A binding site built from helices and strands poses two chemical problems at once. Polar groups give up their water when buried and need new partners, while hydrocarbon surfaces need a close fit. Here the site belongs to a BolA-like protein from Eutreptiella gymnastica, and the binder is a nanobody. All structures and binding effects are computational predictions, with no experimental measurements behind them.

Target sequence: MATTAELIDRMGDENTFKVMFQEKLEAKHVEVANQSGACTGMKLDVLVVSDLFEGKKVIDRQRMVNAVVADQLADGTIHALTIKTKTVEQWEKMQAEKSS

Starting nanobody: QVQLQESGGGLVQAGGSLRLSCAASGSISSNYTIGWYRQAPGKEREFVAGISSGGSTEYADSVKGRFTISRDNAKNTVYLQMNSLKPEDTAVYYCAVSNYDPDIPLDDDAEITFYWGQGTQVTVSS

Folding the sequences together gives this model.
């Protein structure tokens, strides 16, 4: 039951994080969803699509994403972060399969 | 739901030792990996050490041979023994719990969740 002001704040947070991920990871595509209420820190779900992930293990890609929001993790703004990463090639293959 | 509390930080002279603890509250699967990261002022947070539920350990090259990570699954607690400390080890040290298990292959579609602690300051003076 979020108020209108709370919904606007959540949209702003998602956009702010999208820009951070886009800039720091040179991402072609970013999806950010704030899954939490206004109580105890954020729980964010993110998808980041970037060529920088090419040749990296999944856990190393995940560490790269965590590094972008390290300050928000440190001050408790983000309590939990759920991460999915794809290379641009993986993403484009997935998008091509949807156009059947 | 998962809360992490780091302790054991402080001021120590170069060559000294500290032992960090990370206690997790709440239900944590025995399959969770617990690790330590550190962040010095003006730098990105970097991996230090991790230990899987099966006991597999990983260390950053900069700490290998000096730091030892260990785990007490019954207490949901991980320890980082830091020996031969250097001024460049000065940082805030953060504990993290993750559903990542390095002993189990991850699919490209795997979702990994990290829960982070508040951090404990380690300062190494010359």

Residues are numbered sequentially along each chain, not by an antibody scheme. Every substitution is in the nanobody, and each trial is compared with the running best. That is initially the starting design, which cannot be placed confidently on the target.

Trial 1 makes E111P/F114T in the CDR3 loop and gives a better predicted binder. A defined pose emerges, with Pro111 resting against the target's Lys84 and the backbone of Thr114 hydrogen bonding to that of target Leu81. Proline may help by stiffening the loop beside the target's strand, though the two effects cannot be separated. Both substitutions carry forward.

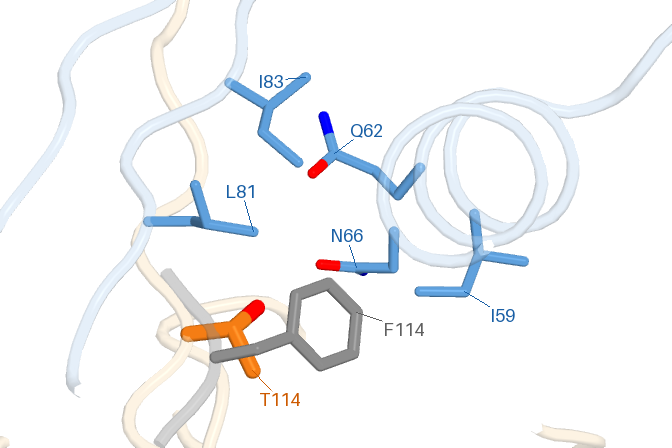
F114T near target Gln62, Asn66 and Leu81, with the old side chain gray, the new one orange and target residues blue. Each close-up shows one of several predicted models, with close polar atoms joined by dashes; some don't hold up in repeat predictions, and the text doesn't count them.

Trial 2, T113I/T114F, scores far below the running best, and the pose becomes uncertain. Thr113 had packed against and hydrogen bonded to the target's Thr82. Isoleucine keeps the branched shape but lacks the hydroxyl, a plausible cost, although the return of phenylalanine at 114 may also matter.

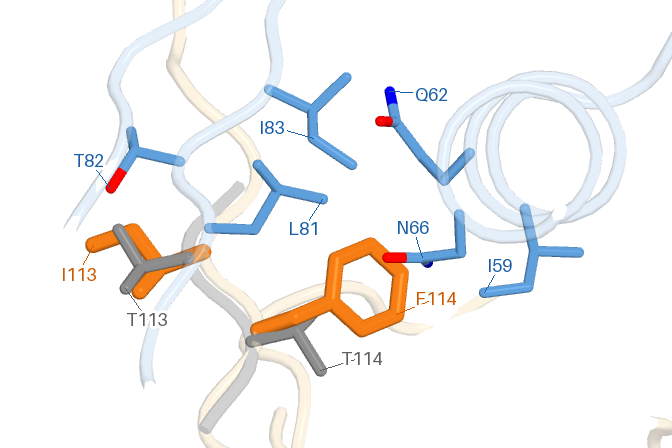
T113I/T114F beside target Leu81, Thr82 and Ile83.

With P111Q/I112V, trial 3 is a poorer predicted binder, again without a reliable pose. Ile112 had leaned on target Gln62 while pairing its backbone with target Ile83. Valine shortens that side chain, and glutamine removes the proline ring that met target Lys84, so the loop may lose both packing and rigidity.

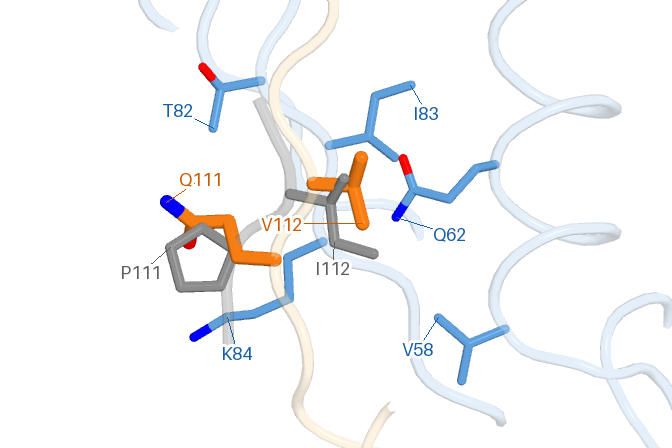
P111Q/I112V near target Gln62, Ile83 and Lys84.

Trial 4 pairs E58T, in CDR2, with T113Y and is predicted to destabilize the complex greatly. The binder's Glu58 had formed a salt bridge with the target's Arg63, which neutral threonine cannot replace. Tyrosine also puts a long aromatic group where Thr113 met target Thr82. With no dependable pose, the blame is hard to assign.

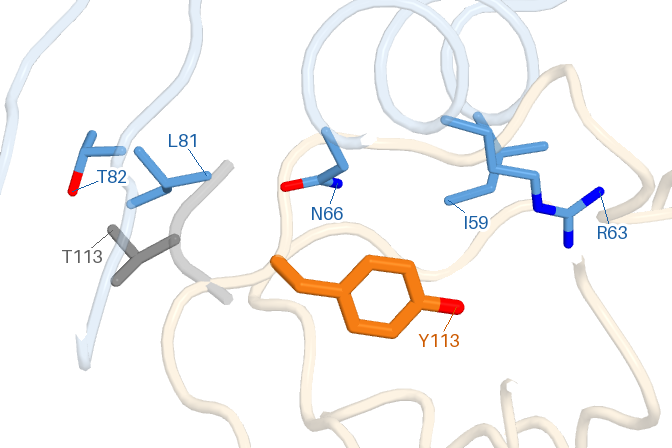
T113Y laid onto the earlier design's pose, near target Leu81 and Thr82.

I112T/T113Q, in trial 5, also scores far below the running best and leaves the placement unresolved. Threonine makes position 112 smaller and more polar beside target Gln62. Glutamine can hydrogen bond, but its flexible chain may hold a polar group less steadily against target Thr82.

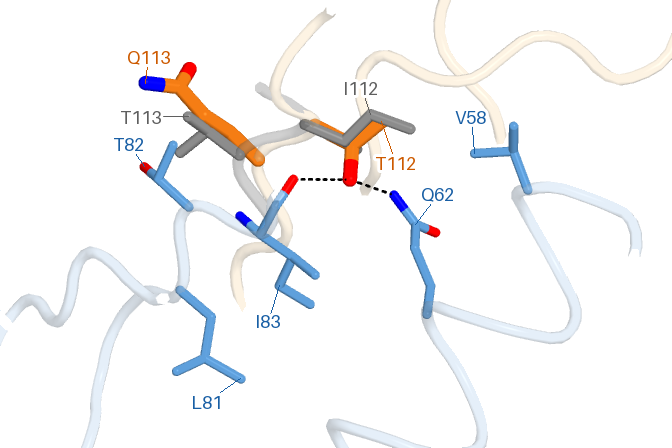
I112T/T113Q with target Gln62, Thr82 and Ile83.

In trial 6, D108G/P111I yields a much poorer predicted binder with no trustworthy pose. Glycine removes the side chain through which Asp108 hydrogen bonded to target Gln90, and isoleucine replaces the proline against target Lys84. Both give the backbone more freedom, which could make the loop costlier to order.

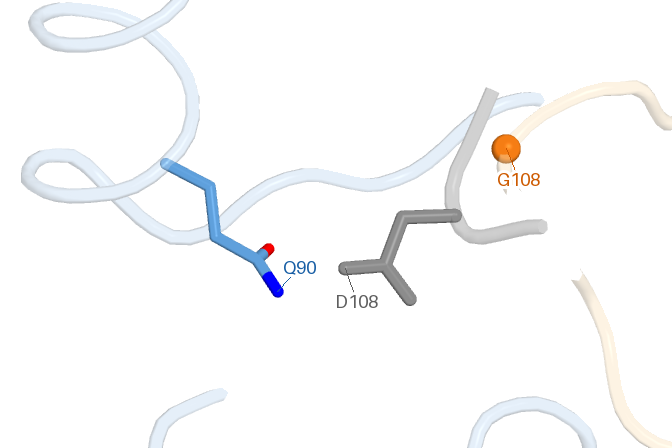
D108G laid onto the earlier design's pose, beside target Gln90.

Trial 7 tries Y100K/T113S, and predicted binding falls sharply, along with confidence in the pose. The binder's Tyr100 had covered target Ile59, a hydrophobic surface that charged lysine probably suits less well. Serine keeps a hydroxyl at 113 but offers less to pack against target Thr82.

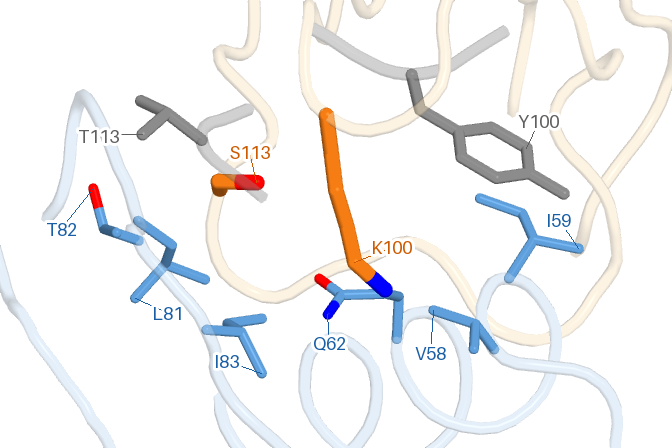
Y100K/T113S laid onto the earlier design's pose, with target Ile59 and Thr82.

Trial 8, D107E/T114W, is predicted to stabilize the complex greatly. Trp114 retains the backbone bond to target Leu81, adds packing against Ile59, Gln62, Asn66 and Ile83, and hydrogen bonds to Gln62. Its broad indole spans helix and strand, and carries an NH donor that phenylalanine lacks. Glu107 only grazes target Val58, where aspartate had no steady contact, so tryptophan is the likelier source of the gain.

Elsewhere, the framework's Tyr37 and Arg45 engage target Arg63 and Ala70, respectively. Thr113 loses its packing on target Thr82, and the binder's Trp116 loses a backbone bond to target His79. This variant becomes the running best.

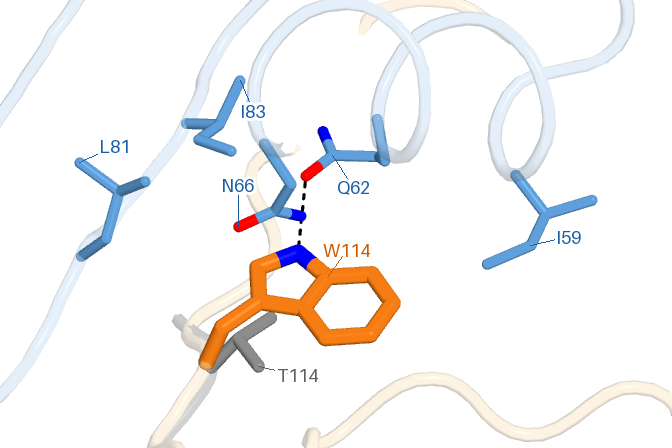
T114W among target Ile59, Gln62, Asn66, Leu81 and Ile83.

L106V/T113H scores above the running best in trial 9. Histidine keeps the hydrogen bond to target Thr82 and restores packing there, suggesting that a compact polar ring fits this spot. Val106 makes less contact with target Val58 than leucine did. Trp116 regains its backbone bond to target His79, while the binder's Gln1, Val2 and Tyr115 lose their contacts with that residue. Both substitutions are kept.

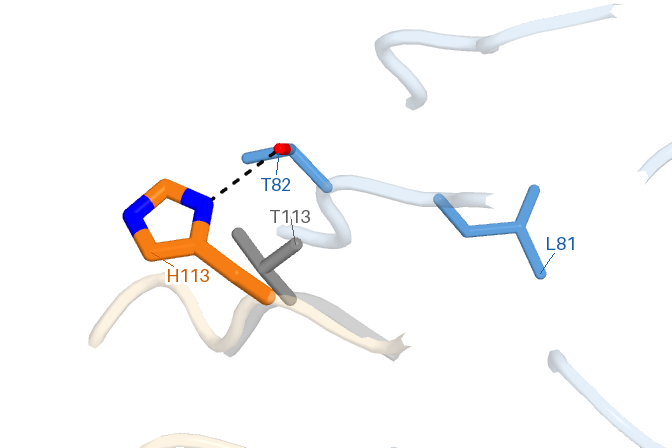
T113H beside target Leu81 and Thr82.

Trial 10 introduces D108Y/A110G, a better predicted binder. Asp108, which by now has a salt bridge to target Arg61 as well as its bond to Gln90, gives way to a tyrosine lying against target Val58. Position 110 touches the target only lightly as either alanine or glycine. The binder's Ile104 also reaches Val58, the Glu107 backbone bonds to target Gln90, and Asp109 packs against target Lys86. Glycine may let the loop settle so that hydrophobic contact outweighs the lost charge pair. The two substitutions join the running best.

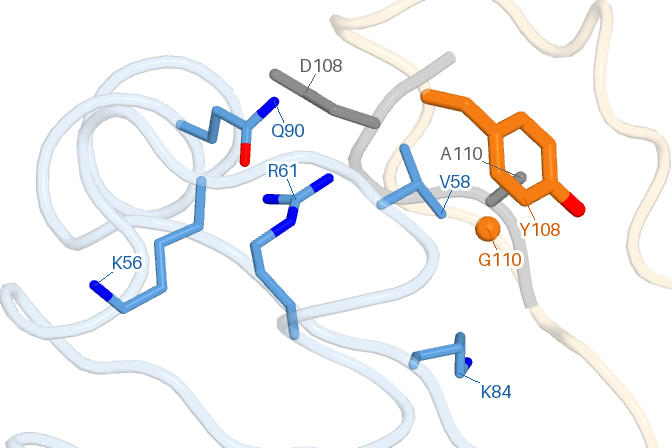
D108Y/A110G near target Val58, Arg61, Lys84 and Gln90.

Trial 11, Y100L/P111S, is a far poorer predicted binder. Leu100 still meets target Ile59 and Ser111 still meets target Lys84, so the contacts do not explain the drop. Losing tyrosine's flat face or proline's backbone restraint could be responsible.

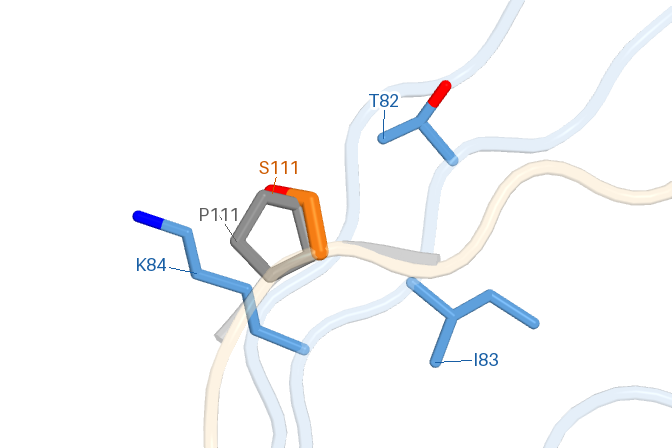
P111S alongside target Thr82, Ile83 and Lys84.

In trial 12, E58L/D109Q is predicted to destabilize the complex severely. Each substitution removes a salt bridge, from the binder's Glu58 to target Arg63 and from Asp109 to target Lys86. Leu58 finds no steady partner, while Gln109 shifts to target Val58. The framework also loses Tyr37's hold on Arg63 and Arg45's bond to target Ala70. New contacts from the binder's Gln1 and Val106 apparently cannot make up for the missing charge pairs.

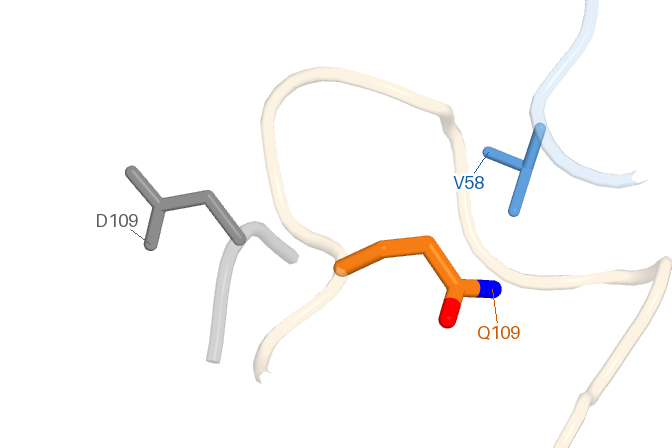
D109Q near target Val58, with the old binder laid onto the new pose.

Y108R/H113G puts trial 13 far below the running best. Arg108 makes no lasting contact where tyrosine covered target Val58, and Gly113 merely brushes target Leu81 and Thr82, without histidine's hydrogen bond. Ile104 also leaves Val58, and both Glu107 and Asp109 lose contact with target Gln90, suggesting that the disturbance spreads along the loop.

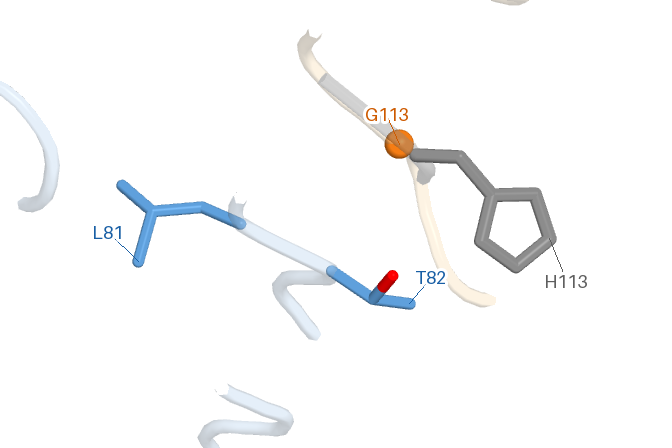
H113G next to target Leu81 and Thr82.

Trial 14 combines G110V/I112T and gives a much poorer predicted binder. Thr112 preserves isoleucine's contacts with target Gln62 and Ile83, but Val110 loses even glycine's light touch. Ile104 and Tyr108 come off target Val58, and Glu107 loses its bond to target Gln90. Val106 now reaches Val58 and Asp109 gains a salt bridge with target Lys84, yet the rearrangement seems a poor trade.

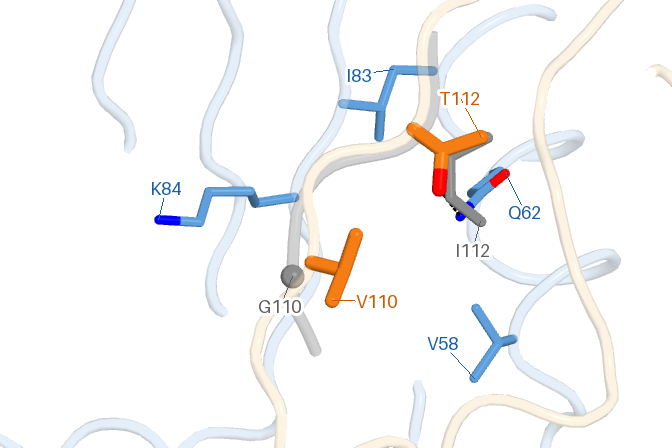
G110V/I112T with target Val58, Gln62, Ile83 and Lys84.

Trial 15, G110L/Y115E, scores below the running best. Tyr115 had packed on target Ala80, which glutamate hardly reaches, and Leu110 only skims target Ile83. Val106 again contacts target Val58 as Ile104 leaves it. Glu107's bond to target Gln90 is lost, as is the packing of the binder's Arg45 on target Leu73.

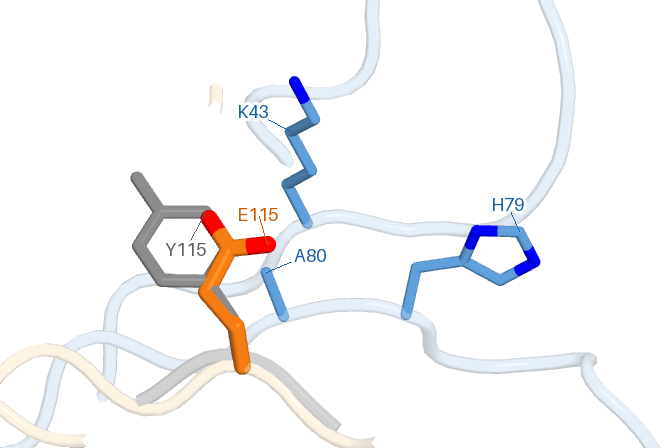
Y115E near target Lys43, His79 and Ala80.

With I104W/G110Y, trial 16 is predicted to destabilize the complex. Trp104 fails to keep isoleucine's contact with target Val58, Tyr110 makes only glancing contact with target Ile83 and Lys84, and Glu107 and Asp109 lose their contacts with target Gln90. Valine, leucine and tyrosine at 110 each coincide with loss of the Glu107 bond, hinting that glycine supports the loop's shape, though none is tested alone.

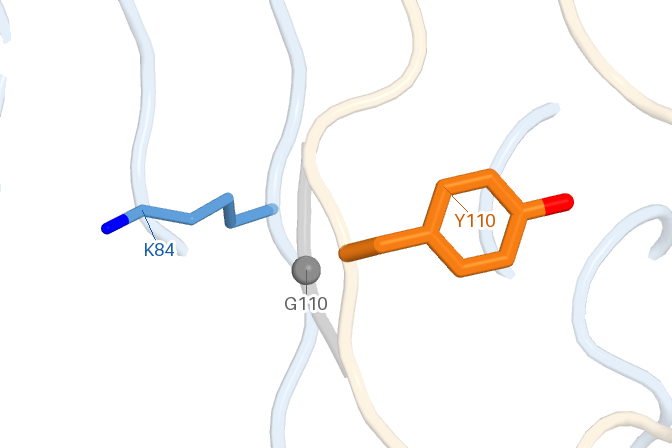
G110Y beside target Lys84.

The best design overall comes from trial 10. It differs from the start by L106V/D107E/D108Y/A110G/E111P/T113H/F114W, and is a far better predicted binder with a confidently modelled interface.

Final nanobody: QVQLQESGGGLVQAGGSLRLSCAASGSISSNYTIGWYRQAPGKEREFVAGISSGGSTEYADSVKGRFTISRDNAKNTVYLQMNSLKPEDTAVYYCAVSNYDPDIPVEYDGPIHWYWGQGTQVTVSS

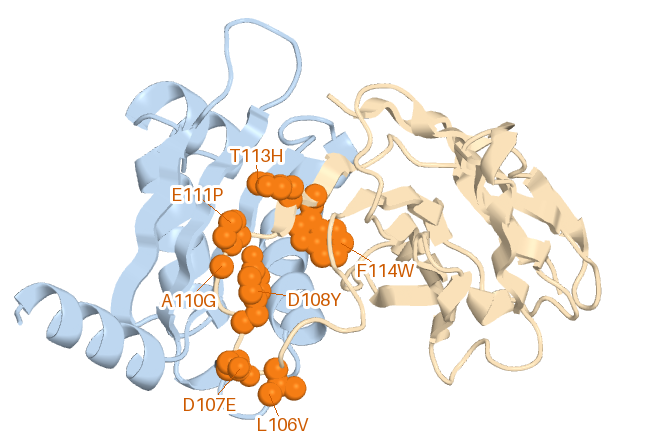
The final complex, with the target pale blue, the binder pale orange and side chains that differ from the start as orange spheres.

For this target, the predictions favor a binder that lays its backbone along the exposed strand, with Ile112, Trp114 and Trp116 pairing with target Ile83, Leu81 and His79. Position 114 appears to want a large ring with a hydrogen bond donor, reaching target Ile59, Gln62 and Asn66. Around it, they favor histidine at 113 for target Thr82, isoleucine at 112, and glycine and proline at 110 and 111 to shape the loop.

Hydrophobic faces suit the target's Val58, Ile59 and Ala80, supplied here by the binder's Ile104 and Tyr108, Tyr100, and Tyr115, respectively. Acidic side chains at binder positions 58 and 109 answer target Arg63 and Lys86, while framework residues Tyr37, Arg45 and Phe47 add contacts along the helical surface.

The predictions argue against neutralizing those acids, putting charges in place of the packing tyrosines, adding bulk at 110 or replacing Pro111. Since every substitution is tried with a partner, these preferences are best treated as inferences from pairs.